Client: The target is a reverse transcriptase zinc-binding domain-containing protein from Triticum urartu.

Target sequence: MELEAHPDRFRWRLSSDGKFSARSTYDCFFFGREYFPCANKLWGSWAPLEIKIFVWLALHNRLWTADRLARRNLQHPPQCPLCCQEEETANHMLLQCSYSREVWYKVLPDRRLHRFTPQADSMLSEWWPSVNAAVTASNRKEFNALVCCVLRLTWLERNSRVFDKVAVLPSILTKRVKEEFAVWKEAR

Starting minibinder: MTEEEKREGLIRLLIRIMYHDSNIPEESISEEDQEELKEIFREIKGSGFSDELFEKAFKEVFQ

Modelled complex:
Amino acid sequence: MELEAHPDRFRWRLSSDGKFSARSTYDCFFFGREYFPCANKLWGSWAPLEIKIFVWLALHNRLWTADRLARRNLQHPPQCPLCCQEEETANHMLLQCSYSREVWYKVLPDRRLHRFTPQADSMLSEWWPSVNAAVTASNRKEFNALVCCVLRLTWLERNSRVFDKVAVLPSILTKRVKEEFAVWKEAR
Amino acid sequence: MTEEEKREGLIRLLIRIMYHDSNIPEESISEEDQEELKEIFREIKGSGFSDELFEKAFKEVFQ
């Protein structure tokens, strides 16, 4: 039998109506935060807390992409693990990379939104508000959760390539995003 | 849950996502890296950060 060391597990108390969850508790901490670009879009979405914290790290340029690893003299991929053509920065890997742009194009729900597919110079803090403004107001909360889903699953695919040497095509990742997002919607 | 337990849990989650989930080994996490994390928590308004709480959470993530 293999014994695993586990982080302390939180058991979140659910209210009788289900409104207070682990997600809700941590959202209160983050709602009180000072303003940063995309704050309202991030904290107002119904993405799970772990995903919101990941996106918060991405927005603050704290993901361990190759450029950051290189500055710390840590082992790193020589090029972006998704496209194998360019330096991996967080904005490249999440938005600008040809792999990621294909996923964004396929995931954006409306032909009118396809023109907002990220470009080679897109920055997350500027791109997200611009595409969000094009979404009908009643759909923005849902759309922002979808953005978080794409960002997270793209990072997981990047890590799968770096650490597990397992890769999927953009069409497969797109399918996984839609499946994961559907799970989030059902759990809502 | 006490406010301190909530803060400790948040610190653990952030450390896990930032370092553990990226396969950054504990021995590669320098004192400078730990100060970066502490600075992130000080930026989170109302977080109630302390060095003692951080060190407890850090150790628990890498146990």
């Amino acid at each position: 039998m293999e014994l695993e060391a586990h982080p302390d597990r939180f058991r979140w108390r659910l209210s009788s109506d289900g409104k207070f969850s682990a997600r809700s508790t941590y959202d209160c901490f983050f709602f009180g935060r000072e303003y940063f670009p995309c704050a309202n879009k991030l904290w107002g979405s119904w993405a799970p807390l772990e995903i919101k914290i990941f996106v918060w790290l991405a927005l603050h340029n704290r993901l361990w992409t190759a450029d950051r690893l290189a500055r710390r003299n840590l082992q790193h991929p020589p090029q972006c693990p998704l496209c194998c053509q360019e330096e991996e920065t967080a904005n490249h890997m999440l938005l600008q990379c040809s792999y990621s742009r294909e996923v964004w194009y396929k995931v954006l729900p409306d032909r009118r939104l396809h023109r907002f597919t990220p470009q080679a110079d897109s920055m997350l803090s500027e791109w997200w508000p611009s595409v969000n403004a094009a979404v009908t107001a009643s759909n923005r909360k849902e759309f922002n959760a979808l953005v978080c889903c794409v960002l997270r699953l793209t990072w997981l695919e990047r890590n799968s390539r770096v650490f597990d040497k397992v890769a999927v095509l953009p069409s497969i990742l797109t399918k996984r995003v839609k499946e994961e997002f559907a799970v989030w919607k059902e759990a809502r | 849950m006490t406010e301190e337990e909530k803060r400790e849990g948040l610190i653990r989650l952030l450390i896990r996502i930032m370092y553990h989930d990226s396969n950054i080994p504990e021995e590669s996490i320098s004192e400078e890296d730990q100060e970066e994390l502490k600075e992130i928590f000080r930026e989170i308004k109302g977080s109630g950060f302390s060095d003692e709480l951080f060190e407890k959470a850090f150790k628990e993530v890498f146990q």

How does the binder sit?

Consultant: Every structure and binding outcome here is predicted, not measured. The binder's first helix lays Leu13, Leu14, Ile17 and Met18 over a hydrophobic patch formed by target Ile53, Phe54 and Leu57. Binder Tyr19, Ser22 and Ile24 gather around target Trp64, while Asp33 and Glu36 in the second helix pair with target arginines. This design is our first reference.

Client: What happens with tyrosine in place of the binder's Gly9, glutamate in place of Ser22 and valine in place of Gly46?

Consultant: Computed binding goes down sharply, and no reliable pose emerges. Ser22 rests against target Trp64, where a charge may be unwelcome, but enlarging either glycine could also disturb the binder.

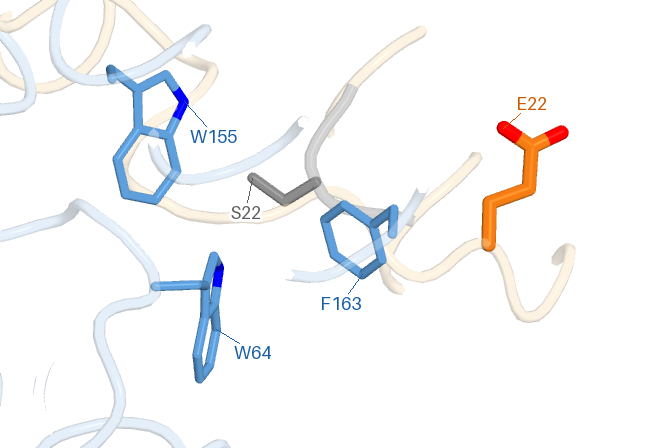
Glutamate in place of Ser22, overlaid on the reference pose near target Trp64, Trp155 and Phe163, with the old side chain gray, the new orange and target residues blue. The close-ups each come from a single predicted structure, whose polar contacts are dashed; the text follows the consensus of the predictions, so the two can differ.

Client: And valine in place of Met1, with proline in place of both Ile44 and Glu60?

Consultant: A predicted loss, with an uncertain pose. Of the original residues, only Ile44 even brushes the target. Both prolines fall within helices, which they may disrupt.

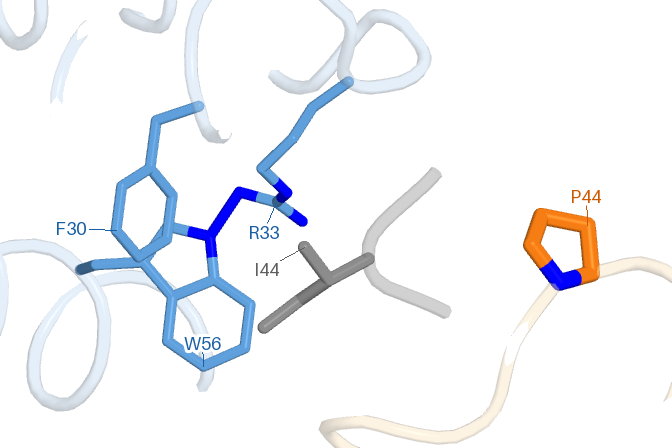
Proline in place of Ile44, overlaid on the reference pose near target Phe30, Arg33 and Trp56.

Client: What about aspartate in place of Glu8, leucine in place of Arg12 and glutamine in place of Arg16?

Consultant: This candidate is computed to be unfavorable and cannot be placed reliably. None of these first-helix positions steadily touches the target in the reference, so contacts don't explain it.

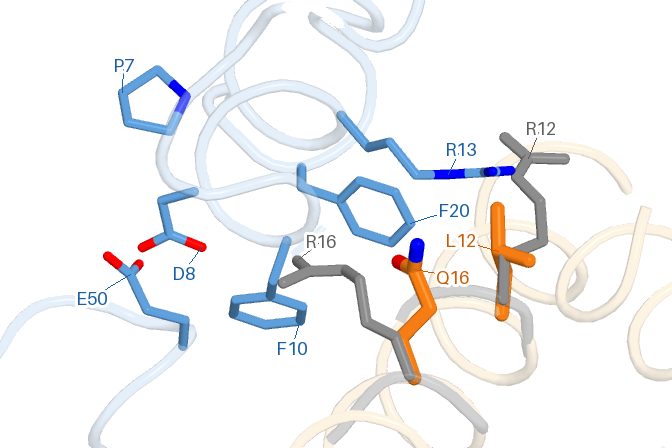
Leucine in place of Arg12 and glutamine in place of Arg16, with target Asp8, Phe10 and Glu50.

Client: Tyrosine in place of Met1, histidine in place of Tyr19 and leucine in place of Ile40?

Consultant: Computed binding is about level, so the reference stays. His19 keeps the packing against target Trp64 and adds a hydrogen bond. Leu40 still meets target Trp56 but trades target Arg62 for His60, and binder Glu36 loses its salt bridge to that arginine. These changes may offset one another.

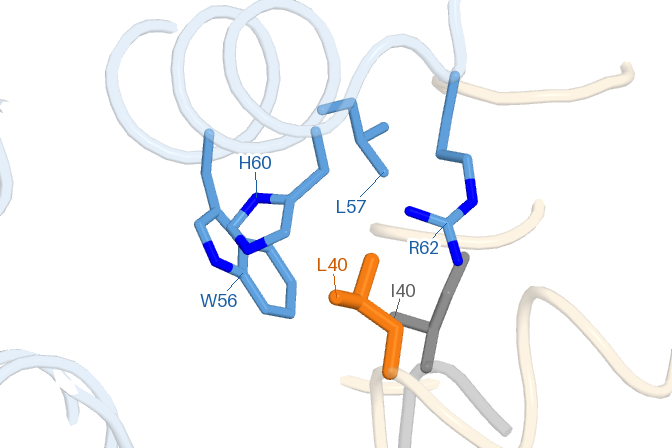
Leucine in place of Ile40, with target Trp56, His60 and Arg62.

Client: Glutamate in place of Lys6, leucine in place of Ile17 and serine in place of Ile40?

Consultant: Little predicted change. Position 6 loosens from target Thr25, and position 17 loses target Phe54 and Leu57. Ser40 exchanges packing for a hydrogen bond to target Arg62. Binder Leu14 picks up target Ile53 and Trp56, perhaps compensating.

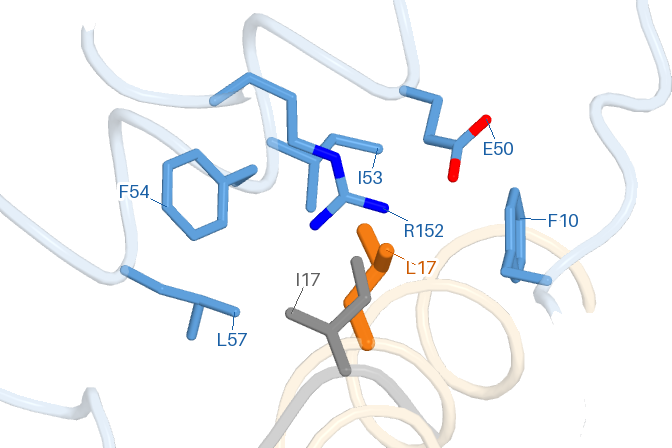
Leucine in place of Ile17, with target Glu50, Ile53, Phe54 and Leu57.

Client: How about glutamate in place of Ile24 alone?

Consultant: Computed binding goes down, leaving no dependable pose. This loop isoleucine lies against target Trp64, whose broad ring probably suits a hydrocarbon neighbor better than a carboxylate, which is costly to take out of water.

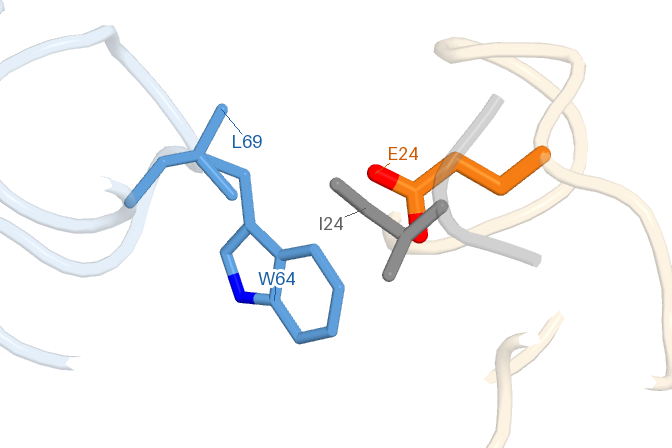
Glutamate in place of Ile24, with target Trp64 and Leu69.

Client: Serine in place of Asp21, with glutamine in place of both Ile40 and Lys45?

Consultant: A predicted loss. Removing Asp21 should ease repulsion from target Glu50, but the other swaps put at risk Ile40's packing against target Trp56 and Arg62, and Lys45's against target Arg33. With the new pose uncertain, the cause stays open.

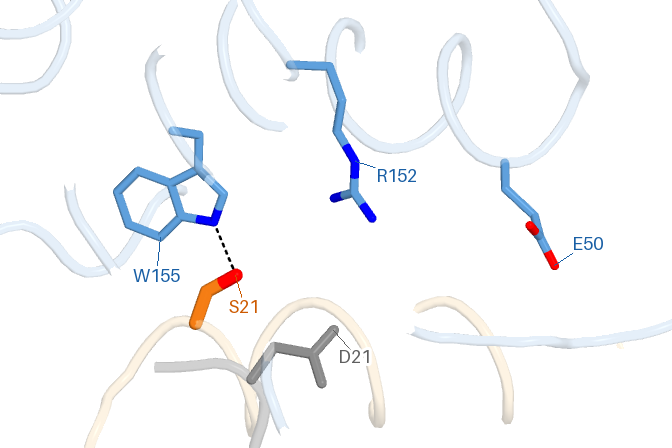
Serine in place of Asp21, with target Glu50, Arg152 and Trp155.

Client: What does glutamine in place of Glu43 do?

Consultant: It brings a large predicted gain and becomes the reference. This second-helix position only grazes target Arg33 before, and Arg33 and Glu34 afterward. A neutral amide may sit more comfortably near that acidic residue. Elsewhere, binder Leu14 gains target Ile53 and Trp56, and binder Asp21 no longer crowds target Glu50.

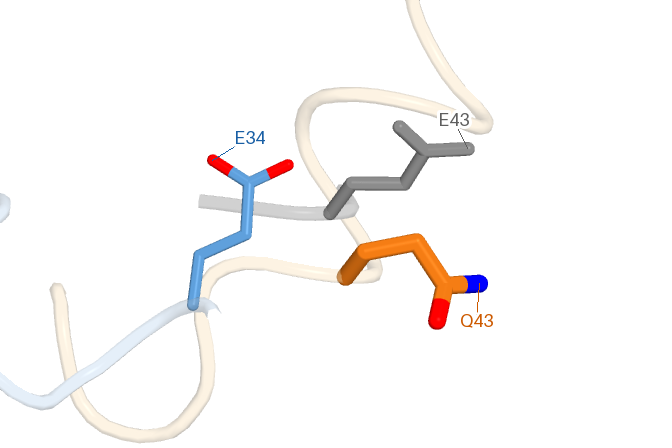
Glutamine in place of Glu43, with target Glu34.

Client: And arginine in place of Asn23?

Consultant: That swap is computed to be unfavorable. Either loop residue leans on target Phe163, but the pose shifts. Binder Asp21 loses a backbone hydrogen bond to target Asn159, and binder Glu36 a salt bridge to target Arg72, so the cost may be indirect.

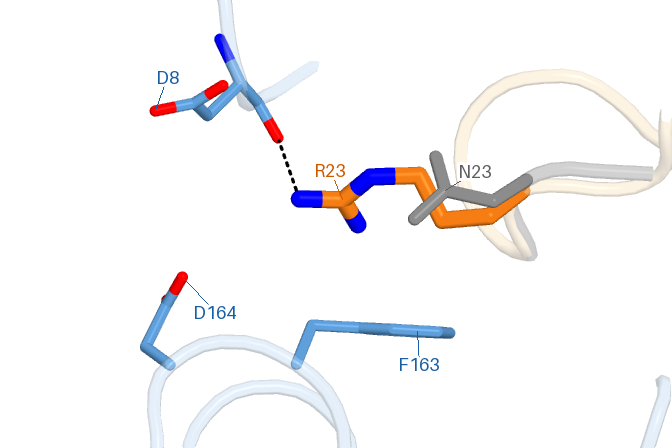
Arginine in place of Asn23, with target Asp8, Phe163 and Asp164.

Client: Arginine in place of Lys6?

Consultant: Computed binding goes down steeply. Lysine lies against target Tyr26 and Phe29, whereas arginine only skims nearby residues. The charge is unchanged, which suggests a problem of shape.

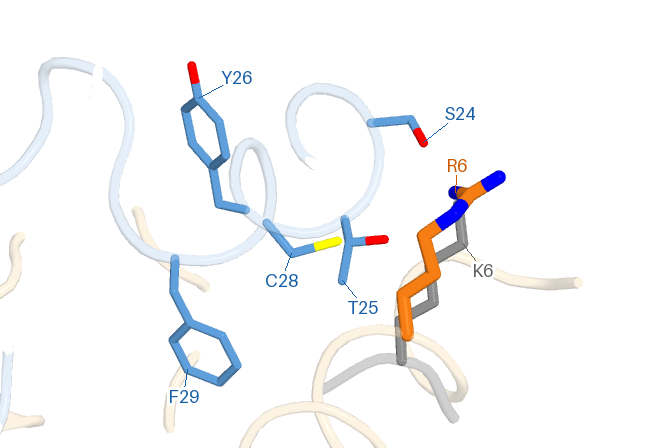
Arginine in place of Lys6, with target Thr25, Tyr26 and Phe29.

Client: Serine in place of Ile40, by itself?

Consultant: A large predicted loss. Isoleucine fits against target Trp56, His60 and Arg62. Serine offers only a hydrogen bond to that arginine, apparently too little to repay the lost packing in this pose.

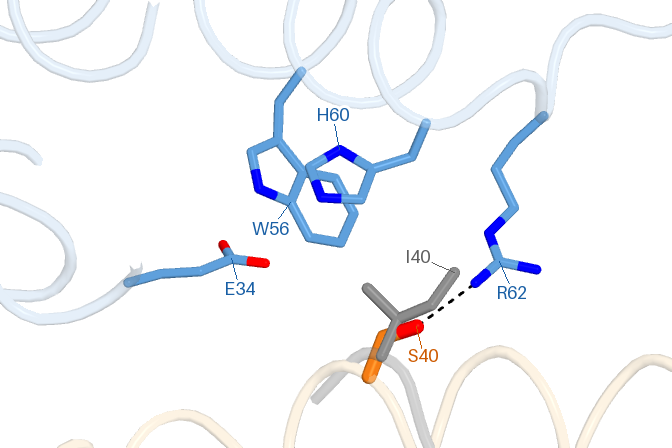
Serine in place of Ile40, with target Trp56, His60 and Arg62.

Client: What about arginine in place of Lys6, serine in place of Ile40 and valine in place of Arg42 together?

Consultant: Computed binding goes up substantially, and all three swaps join Gln43 in the reference. In a shifted pose, Ser40 both touches target Trp56 and hydrogen-bonds to target Arg62. Binder Glu36 gains a salt bridge to target Arg68, and binder Ser28 a backbone hydrogen bond to target Arg72. Arg6 hardly reaches target Phe29, and position 42 has no steady contact before or after. Two of these swaps are unfavorable alone, so the credit goes to the combination, perhaps through reseating the binder.

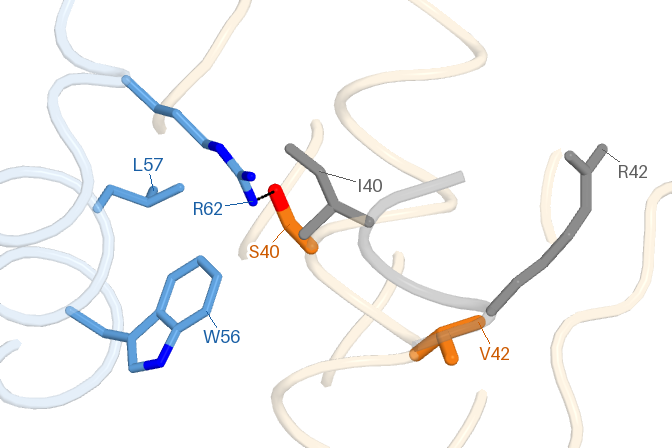
Serine in place of Ile40 and valine in place of Arg42, with the old binder overlaid on the new pose near target Trp56, Leu57 and Arg62.

Client: Leucine in place of Ile17, arginine in place of Asn23 and methionine in place of Lys45?

Consultant: Computed binding holds roughly steady, and the reference stands. Leu17 covers the same hydrophobic patch as isoleucine, Arg23 keeps target Phe163, and Met45 firms up a faint contact with target Phe30.

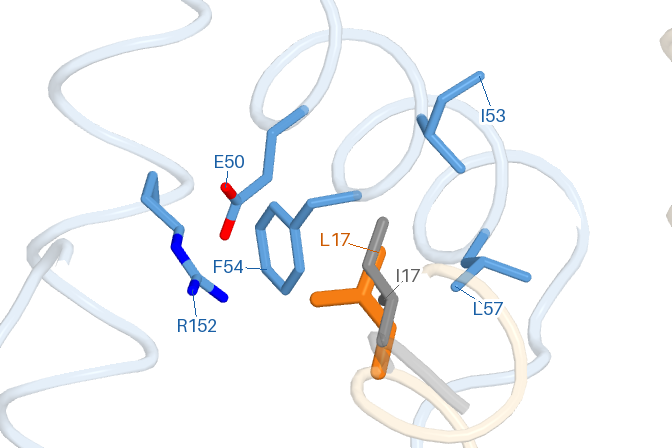
Leucine in place of Ile17, with target Ile53, Phe54 and Leu57.

Client: Isoleucine in place of Met1, valine in place of Leu14 and serine in place of Glu26?

Consultant: This candidate is computed to be strongly unfavorable. Position 1 lets go of target Phe20, and Val14 scarcely reaches target Leu57, where leucine sits snugly. Position 26 has no steady contact either way. Shorter reach at positions 1 and 14 may be responsible, though neither swap is isolated.

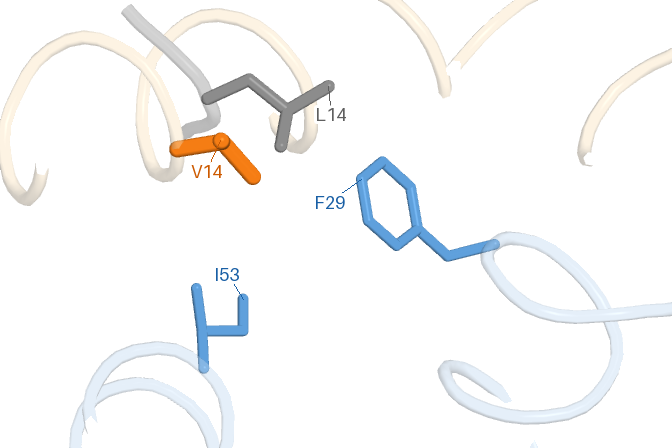
Valine in place of Leu14, with the old binder overlaid on the new pose near target Phe29 and Ile53.

Client: And arginine in place of Asn23 alone, on this reference?

Consultant: No appreciable predicted change, so it isn't kept. Contact with target Phe163 persists. Binder Asp21 again loses its bond to target Asn159, so that alone seems insufficient to explain this swap's earlier loss.

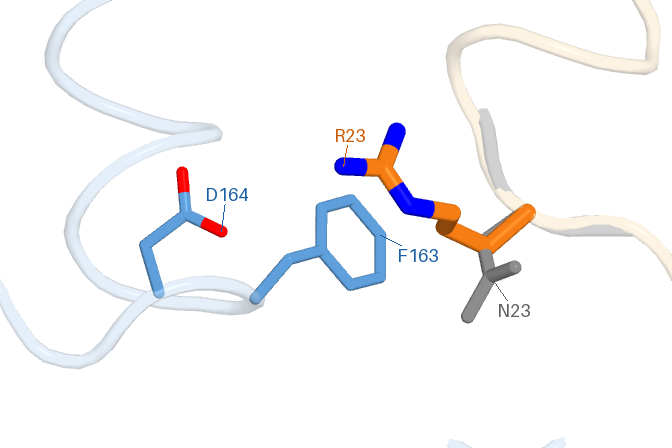
Arginine in place of Asn23, with the old binder overlaid on the new pose near target Phe163 and Asp164.

Client: Isoleucine in place of Leu14, valine in place of Ile17 and glutamate in place of Phe58?

Consultant: Computed binding goes down. Position 14 loses target Leu57, and the smaller Val17 loses target Ile53. Thinner packing is a plausible cause, but a charge at position 58, off the interface in the third helix, might also unsettle the fold.

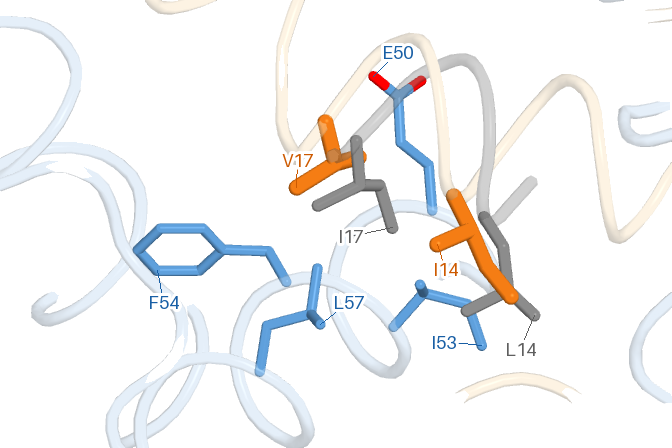
Isoleucine in place of Leu14 and valine in place of Ile17, with target Ile53, Phe54 and Leu57.

Client: Which design comes out best overall?

Consultant: The one carrying Arg6, Ser40, Val42 and Gln43, with a confidently modelled interface and a large predicted gain over the start: MTEEERREGLIRLLIRIMYHDSNIPEESISEEDQEELKESFVQIKGSGFSDELFEKAFKEVFQ

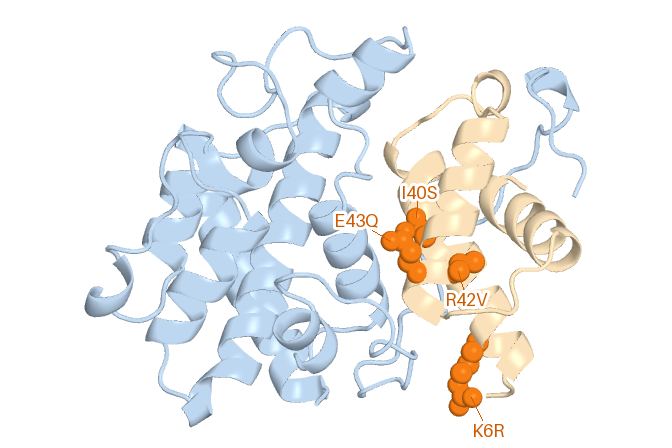
The final complex, with the target pale blue, the binder pale orange and side chains that differ from the start as orange spheres.

Client: So what does this target want from a binder?

Consultant: The predictions favor hydrophobic side chains that reach the patch around target Ile53, Phe54 and Leu57: binder Leu10, Leu14, Met18 and isoleucine or leucine at 17. Binder Ser22 and a nonpolar Ile24 cover target Trp64.

Around that core, binder Asp21, Asp33, Glu36 and Glu39 pair with target Arg152, Arg72, Arg68 and Arg62 respectively, and binder Arg16 with target Glu50. Position 43 is better as a neutral glutamine, which ends up hydrogen-bonding to target Glu34 and Arg62.

The predictions argue against glutamate at 24 and, less certainly because those swaps come in groups, against helix prolines or valine and isoleucine at 14. They favor binder Arg6 and Ser40 together with Val42, but neither one alone.